# Mutating a nanobody against a DUF3055 family protein

The target is a DUF3055 family protein from Bacillales, and the sequence used here may be one domain of it. The binding site spans several strands, the adjoining loops and nearby helices, mixing aromatic patches with charged side chains.

Target sequence: MEKYIVLTNKDTFQTVLENEGLEPVETYHFYFFDKLKSKYTIAKVLDDSIKIQLFEEYEGKEYVNHIGVKFFETFGTIEAAREELNEIVKASGNSEDSQHSKLVKSEDVAV

Starting nanobody: AVQLQASGGGFVQPGGSLRLSCAASGFTNRVSDDNWFRQAPGKEREFVSEILSSNYTTYYADSVKGRFTISRDNSKNTVYLQMNSLRAEDTATYYCAKEFLQILRQIEIVYWGQGTQVTVSS

Folding the sequences together gives this model.
């Protein structure tokens, strides 16, 4: 059974993609009103027992967490993961503002 | 459920000042970014200002730099837009937007407030 996860990277929140239990497959750049806001990487989960390292900057402080894959939302197909990303675009822009929110697939995986 | 309440709009003469507020209720006070946008009748919605939760860096559209100041009060989960030296072209409906990162879903959800009208007579 295949398992996919969506991982987020932005200036103030970093998810470590270098992990033997993860295989990055596709990366998308999310633009909101023409500004790059976030990068979303769809990764295949190779080992359900791994923990994912997260860095967050908040109020000038850095927070580090290690969170097991079982606590994340995962998808059985890459198509389901892609659909989740498209829902982000629709939710962020609502119906009239959807033209101001877009995903652009990156040529580089995990970047 | 997260609810955003924008307030503080009104009628003002050119050169006047207004302070807009956008209060959030419902969930966390860990907002990644706070934004103000505006939309005049017949025009596209445009960016006005942004403040980052990480380091409080602020950004402004060129048309408002030096006149508008964004700030936030974390204890009240409220963002403000101080608008000084108002001009007729600042007439618009002003919207706040807050981004919330849902760590376990690894996605950001953007919530929009209802608009507050600012009218600057010429």

Every structure here is computed, and every change in binding reflects a prediction for that variant's interface rather than a measurement. Residues are numbered sequentially along each chain, not by an antibody scheme. Each mutant is made from the baseline, meaning the best design so far, and compared with it.

## 1. D33E

Binder Asp33, in CDR1, forms a salt bridge with target Lys10. The D33E variant, modelled in complex with the target, is seemingly about the same as a binder. Glutamate keeps the charge, which may be enough, but the pose is too uncertain to show whether the bridge survives. Asp33 stays.

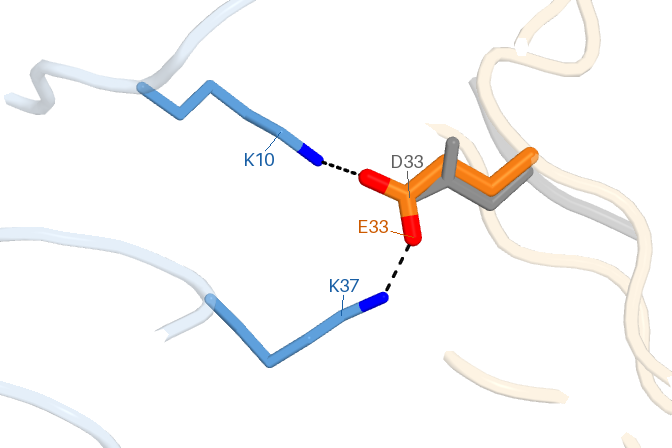
D33E beside target Lys10 and Lys37, with the old side chain in gray, the new one in orange and target residues in blue. The close-ups each come from a single predicted structure, whose polar contacts are dashed; the discussion ignores those that don't recur across predictions.

## 2. N55H and R105H

Binder Asn55 in CDR2 only grazes target Glu57, while Arg105 in CDR3 forms salt bridges with target Glu73 and Glu84. With N55H and R105H applied, predicted binding is reduced, and neither is kept. No reliable pose emerges. A mostly neutral histidine probably serves those glutamates poorly, though the effects of the two mutations cannot be separated.

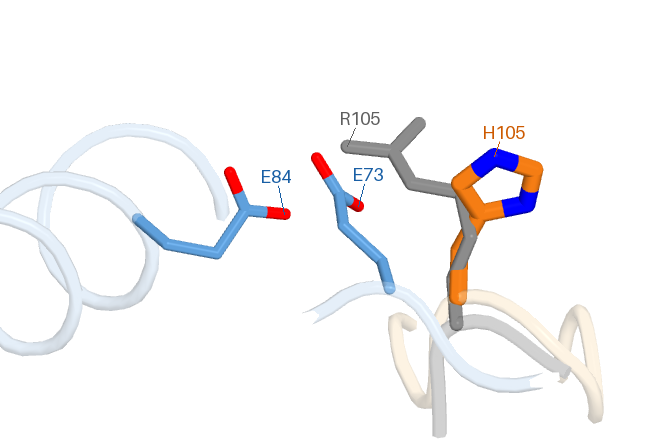
R105H with target Glu73 and Glu84.

## 3. I103F

Ile103 in CDR3 rests against target Phe13. Carrying I103F, the nanobody is predicted to bind worse than the baseline, so isoleucine stays. The new ring cannot be placed with confidence. It may be too large or too flat for the space beside Phe13, however attractive an aromatic pair sounds.

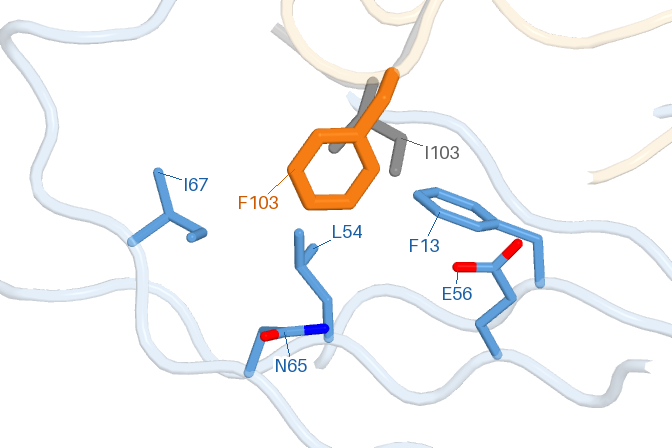
I103F among target Phe13, Leu54, Glu56, Asn65 and Ile67.

## 4. V31L and V110D

Binder Val31 in CDR1 brushes target Tyr58, and Val110 in CDR3 lies against target Phe32 and Ser92. Modelled with the target, the variant with V31L and V110D appears to be a weaker binder and is dropped. Its pose is unresolved. Burying a carboxylate against Phe32 is a plausible cost, but the larger leucine could also contribute.

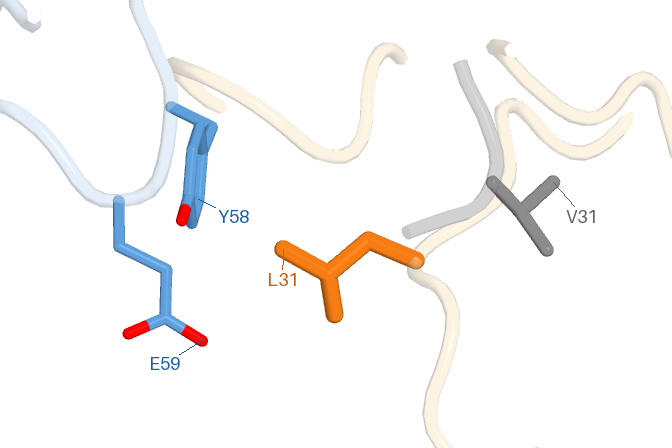
V31L near target Tyr58 and Glu59.

## 5. L52K and Y56S

In CDR2, Leu52 has no consistent partner, and Tyr56 leans on target Glu59. With L52K and Y56S applied, binding is expected to fall, so the baseline stands. There is no dependable structure to inspect. Serine probably gives up the ring's packing, and lysine might disturb the loop, so either could be responsible.

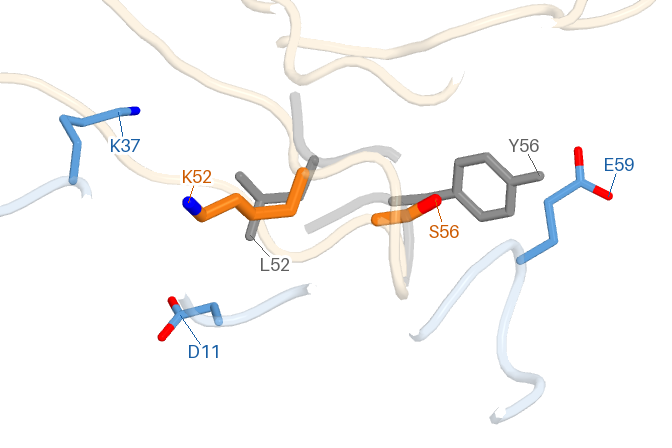
L52K and Y56S with target Asp11, Lys37 and Glu59.

## 6. N55G and V110I

Binder Asn55 scarcely reaches target Glu57, while Val110 contacts target Phe32 and Ser92. Carrying N55G and V110I, the nanobody is predicted to bind far better, and it becomes the new baseline.

Ile110 packs against target Phe32 and Asp97, and Gly55 just skims target Glu59. Elsewhere, binder Val31 gains contact with target Phe13, and binder Leu52 with target Asp11 and Thr12. Binder Ser54 leaves target Thr12, and framework Trp112 loses its hydrogen bond to the backbone of target Ser92. Isoleucine may fill the space by Phe32 better, while glycine may let CDR2 settle differently. Neither mutation can take the credit alone.

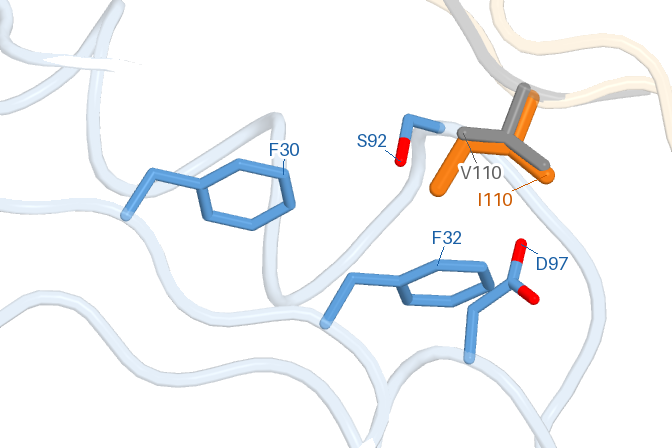
V110I with target Phe30, Phe32, Ser92 and Asp97.

## 7. I110L

Binder Ile110 now sits against target Phe32 and Asp97. The I110L variant, modelled in the complex, is seemingly a weaker binder, so isoleucine stays.

Leucine keeps Phe32 but loses Asp97. Framework Arg45 and Trp112 both come off target Phe33, and binder Tyr56 comes off target Gly60, although binder Leu104 and Glu108 gain packing with target Phe71 and Lys10, respectively. Moving the side chain's branch point probably changes how the neighbouring framework sits.

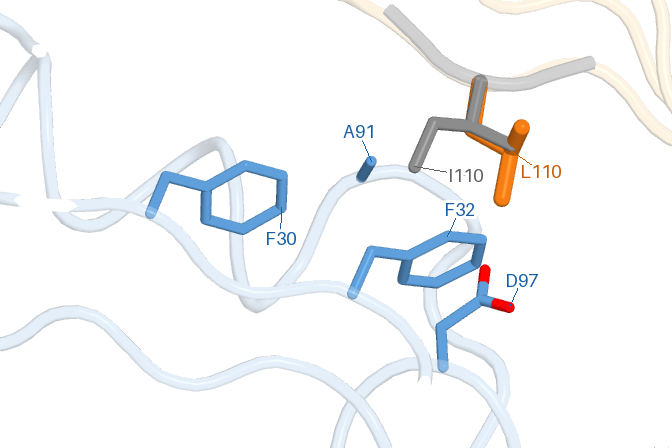
I110L with target Phe30, Phe32, Ala91 and Asp97.

## 8. L104I

Leu104 in CDR3 touches target Ile67 and makes a backbone-to-backbone hydrogen bond with target Glu73. With L104I applied, computed binding is reduced, and leucine is retained.

Isoleucine keeps the hydrogen bond but trades Ile67 for target Phe71 and Phe72, while binder Arg30 loses contact with target Tyr63. These contacts do not clearly explain the drop.

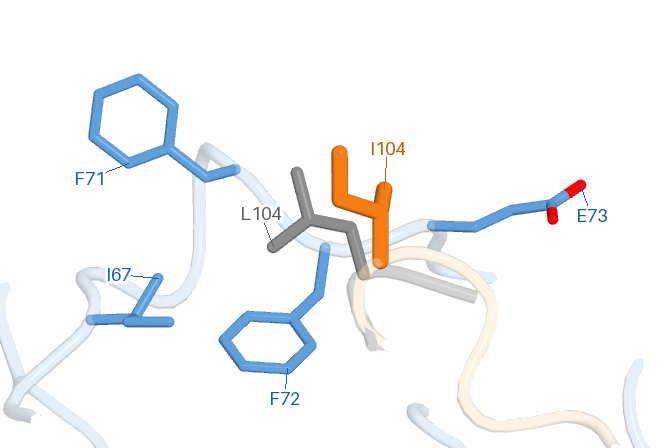
L104I with target Ile67, Phe71, Phe72 and Glu73.

## 9. Q106K

Gln106 in CDR3 nestles against target Val6, Leu7 and Phe72. It also hydrogen-bonds to target Thr15 and, through both its backbone and its side chain, to target Thr8. Carrying Q106K, the nanobody is predicted to bind far worse, so glutamine stays.

The mutant has no trustworthy pose. Glutamine's amide both donates and accepts hydrogen bonds, whereas lysine's tip only donates and would probably bury a charge here.

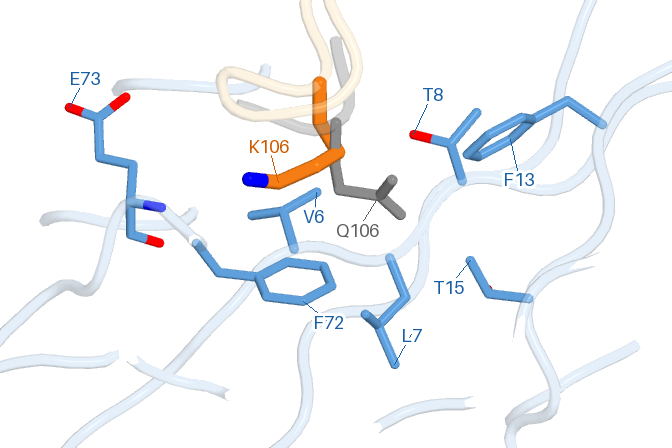
Q106K among target Val6, Leu7, Thr8, Phe13, Thr15, Phe72 and Glu73.

## 10. S53Y and S54A

In CDR2, Ser53 hydrogen-bonds to target Thr12 and the backbone of Glu57, and pairs backbone to backbone with target Glu59. Binder Ser54 contacts Glu57 and makes backbone hydrogen bonds with target Glu59 and Gly60. As modelled, the variant with S53Y and S54A looks like a far weaker binder and is discarded.

Its placement is uncertain. Such closely paired backbones probably leave no room for tyrosine, though alanine may share the blame.

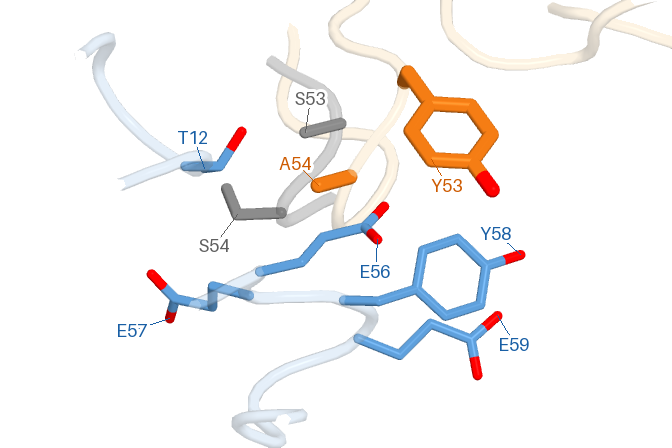
S53Y and S54A with target Thr12, Glu56, Glu57, Tyr58 and Glu59.

## 11. L101T

Leu101 in CDR3 lies across target Thr8 and Phe13. With L101T applied, predicted binding is sharply reduced, so leucine stays. The new contacts cannot be read reliably, but the shorter, more polar threonine probably leaves Phe13 poorly covered.

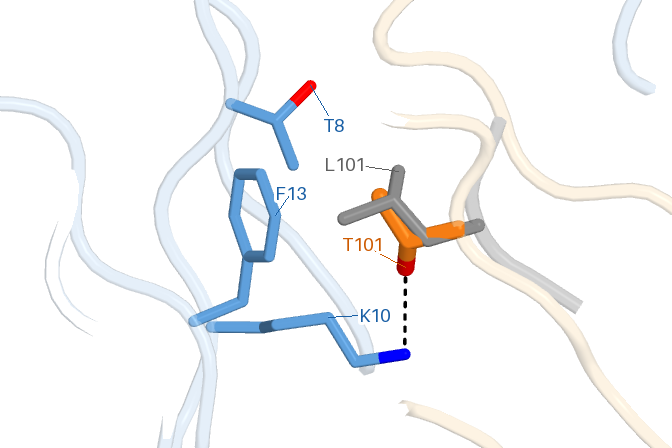
L101T with target Thr8, Lys10 and Phe13.

## 12. R30Y

Arg30 in CDR1 forms a salt bridge with target Glu56 and rests on target Tyr58 and Tyr63. Carrying R30Y, the nanobody is expected to bind worse than the baseline, which is kept.

Tyr30 packs only against Glu56, while binder Leu104 gains contact with target Phe71. The rigid ring may be awkward to accommodate, taking up room without replacing arginine's interactions.

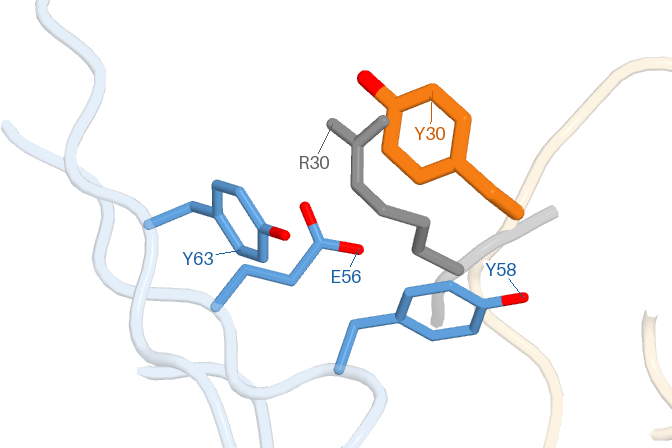
R30Y with target Glu56, Tyr58 and Tyr63.

## 13. I110E

Binder Ile110 contacts target Phe32 and Asp97. The I110E variant, modelled with the target, is seemingly a far weaker binder and is not kept. No convincing pose is found. Glutamate would put a negative charge beside both an aromatic ring and an aspartate, so desolvation and repulsion are likely costs. That also fits the earlier pair containing V110D.

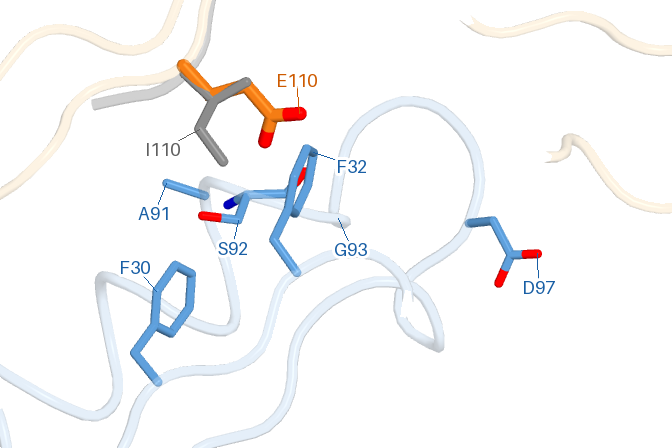
I110E with target Phe30, Phe32, Ala91, Ser92, Gly93 and Asp97.

## 14. S53W

Binder Ser53 hydrogen-bonds with target Thr12, Glu57 and Glu59. With S53W applied, computed binding is greatly reduced, so serine stays. The pose is unresolved, but this time position 53 changes alone. Tryptophan removes the hydroxyl and probably pushes the paired backbones apart.

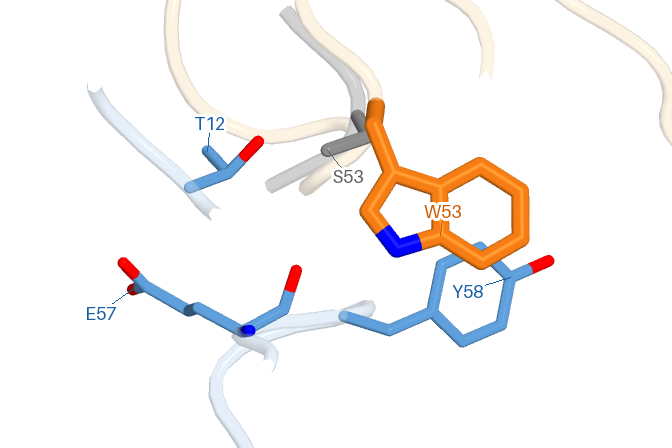
S53W with target Thr12, Glu57 and Tyr58.

## 15. S53L and I107L

Binder Ser53 has the same hydrogen bonds as before, and Ile107 in CDR3 lies on the target's helical Glu84 and Ile88. Carrying S53L and I107L, the nanobody is predicted to bind far worse, and both are dropped. The complex cannot be modelled confidently. Losing the small, polar serine could account for the result, as with tryptophan, so the effect of I107L remains unknown.

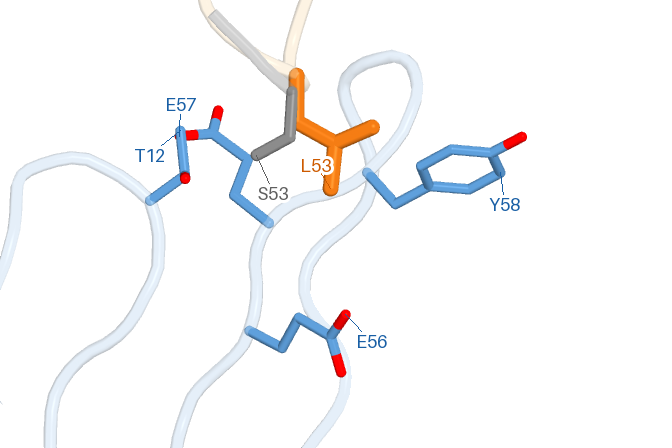
S53L with target Thr12, Glu56, Glu57 and Tyr58.

## 16. E99L

Glu99 in CDR3 packs against target Lys37 and forms a salt bridge with it. The E99L variant, modelled in the complex, is seemingly a stronger binder and becomes the baseline.

Leu99 still contacts Lys37 and also reaches target Phe32. Nonpolar packing against the ring and lysine's hydrocarbon stem is probably worth more than the salt bridge, whose carboxylate has to shed water on binding.

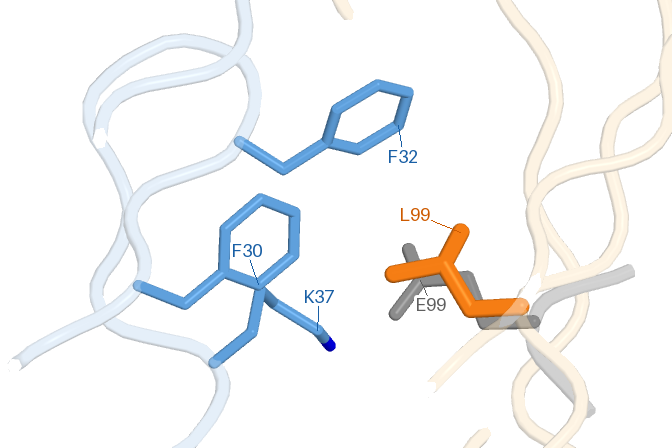
E99L with target Phe30, Phe32 and Lys37.

## 17. R30G

In this baseline, binder Arg30 has just its salt bridge with target Glu56. With R30G applied, predicted binding is enhanced, and the mutation is kept.

Gly30 hardly reaches Glu56, but over in CDR3, Ile107 gains contact with target Val6 and Leu85. The local contacts do not explain the gain. Removing the side chain may let the nanobody settle more closely, which a bulky tyrosine would not allow.

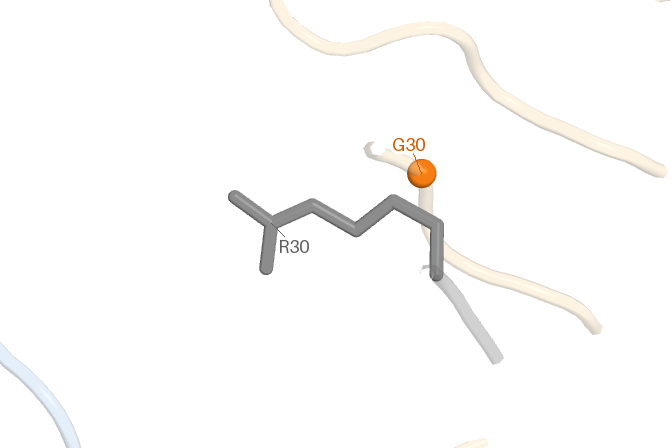
R30G, with the old binder laid onto the new pose and no target residue close enough to be drawn.

## What this target wants from a binder

The best design carries R30G, N55G, E99L and V110I. It is predicted to bind far better than the starting nanobody, and its interface is modelled with confidence.

Final nanobody: AVQLQASGGGFVQPGGSLRLSCAASGFTNGVSDDNWFRQAPGKEREFVSEILSSGYTTYYADSVKGRFTISRDNSKNTVYLQMNSLRAEDTATYYCAKLFLQILRQIEIIYWGQGTQVTVSS

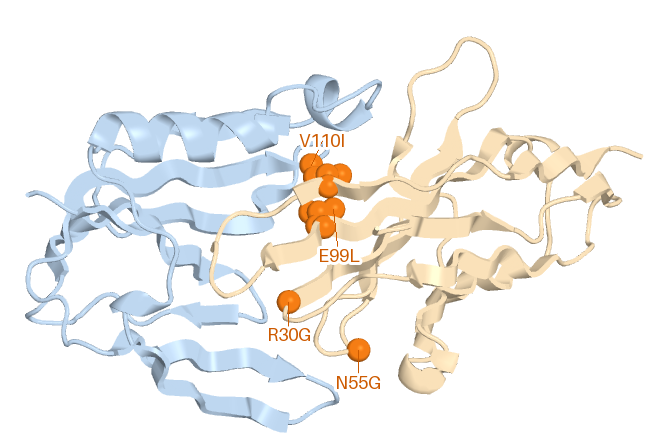
The whole final complex, with the target in pale blue, the binder in pale orange and the side chains that differ from the start as orange spheres.

The predictions favor nonpolar cover for the target's aromatic patches. Binder Leu99 and Ile110 meet target Phe32, with framework Phe37 and Trp112 spanning Phe32 and Phe33. Binder Val31, Leu101 and Ile103 cover target Phe13, and binder Leu104 lies on target Ile67, Phe71 and Phe72. Shape seems to matter too, since isoleucine is preferred at binder position 110 and leucine at 104.

Among the binder's polar positions, the predictions favor a small serine at 53, beside target Thr12, and glutamine at 106, beside target Thr8. The final model also pairs binder Asp33, Glu50 and Glu108 with target lysines, and binder Arg105 with target Glu73, though no mutant isolates the value of those charges. Glycine is favored at binder position 30, while its benefit at 55 cannot be separated from that of V110I.

In the binder, the predictions argue against bulk at 53, negative charge at 110, lysine at 106, a short polar residue at 101, and the aromatic replacements tried at 30 and 103. They also suggest that a salt bridge alone is no reason to keep a residue, since positions 30 and 99 both do better in the models with a suitable uncharged one.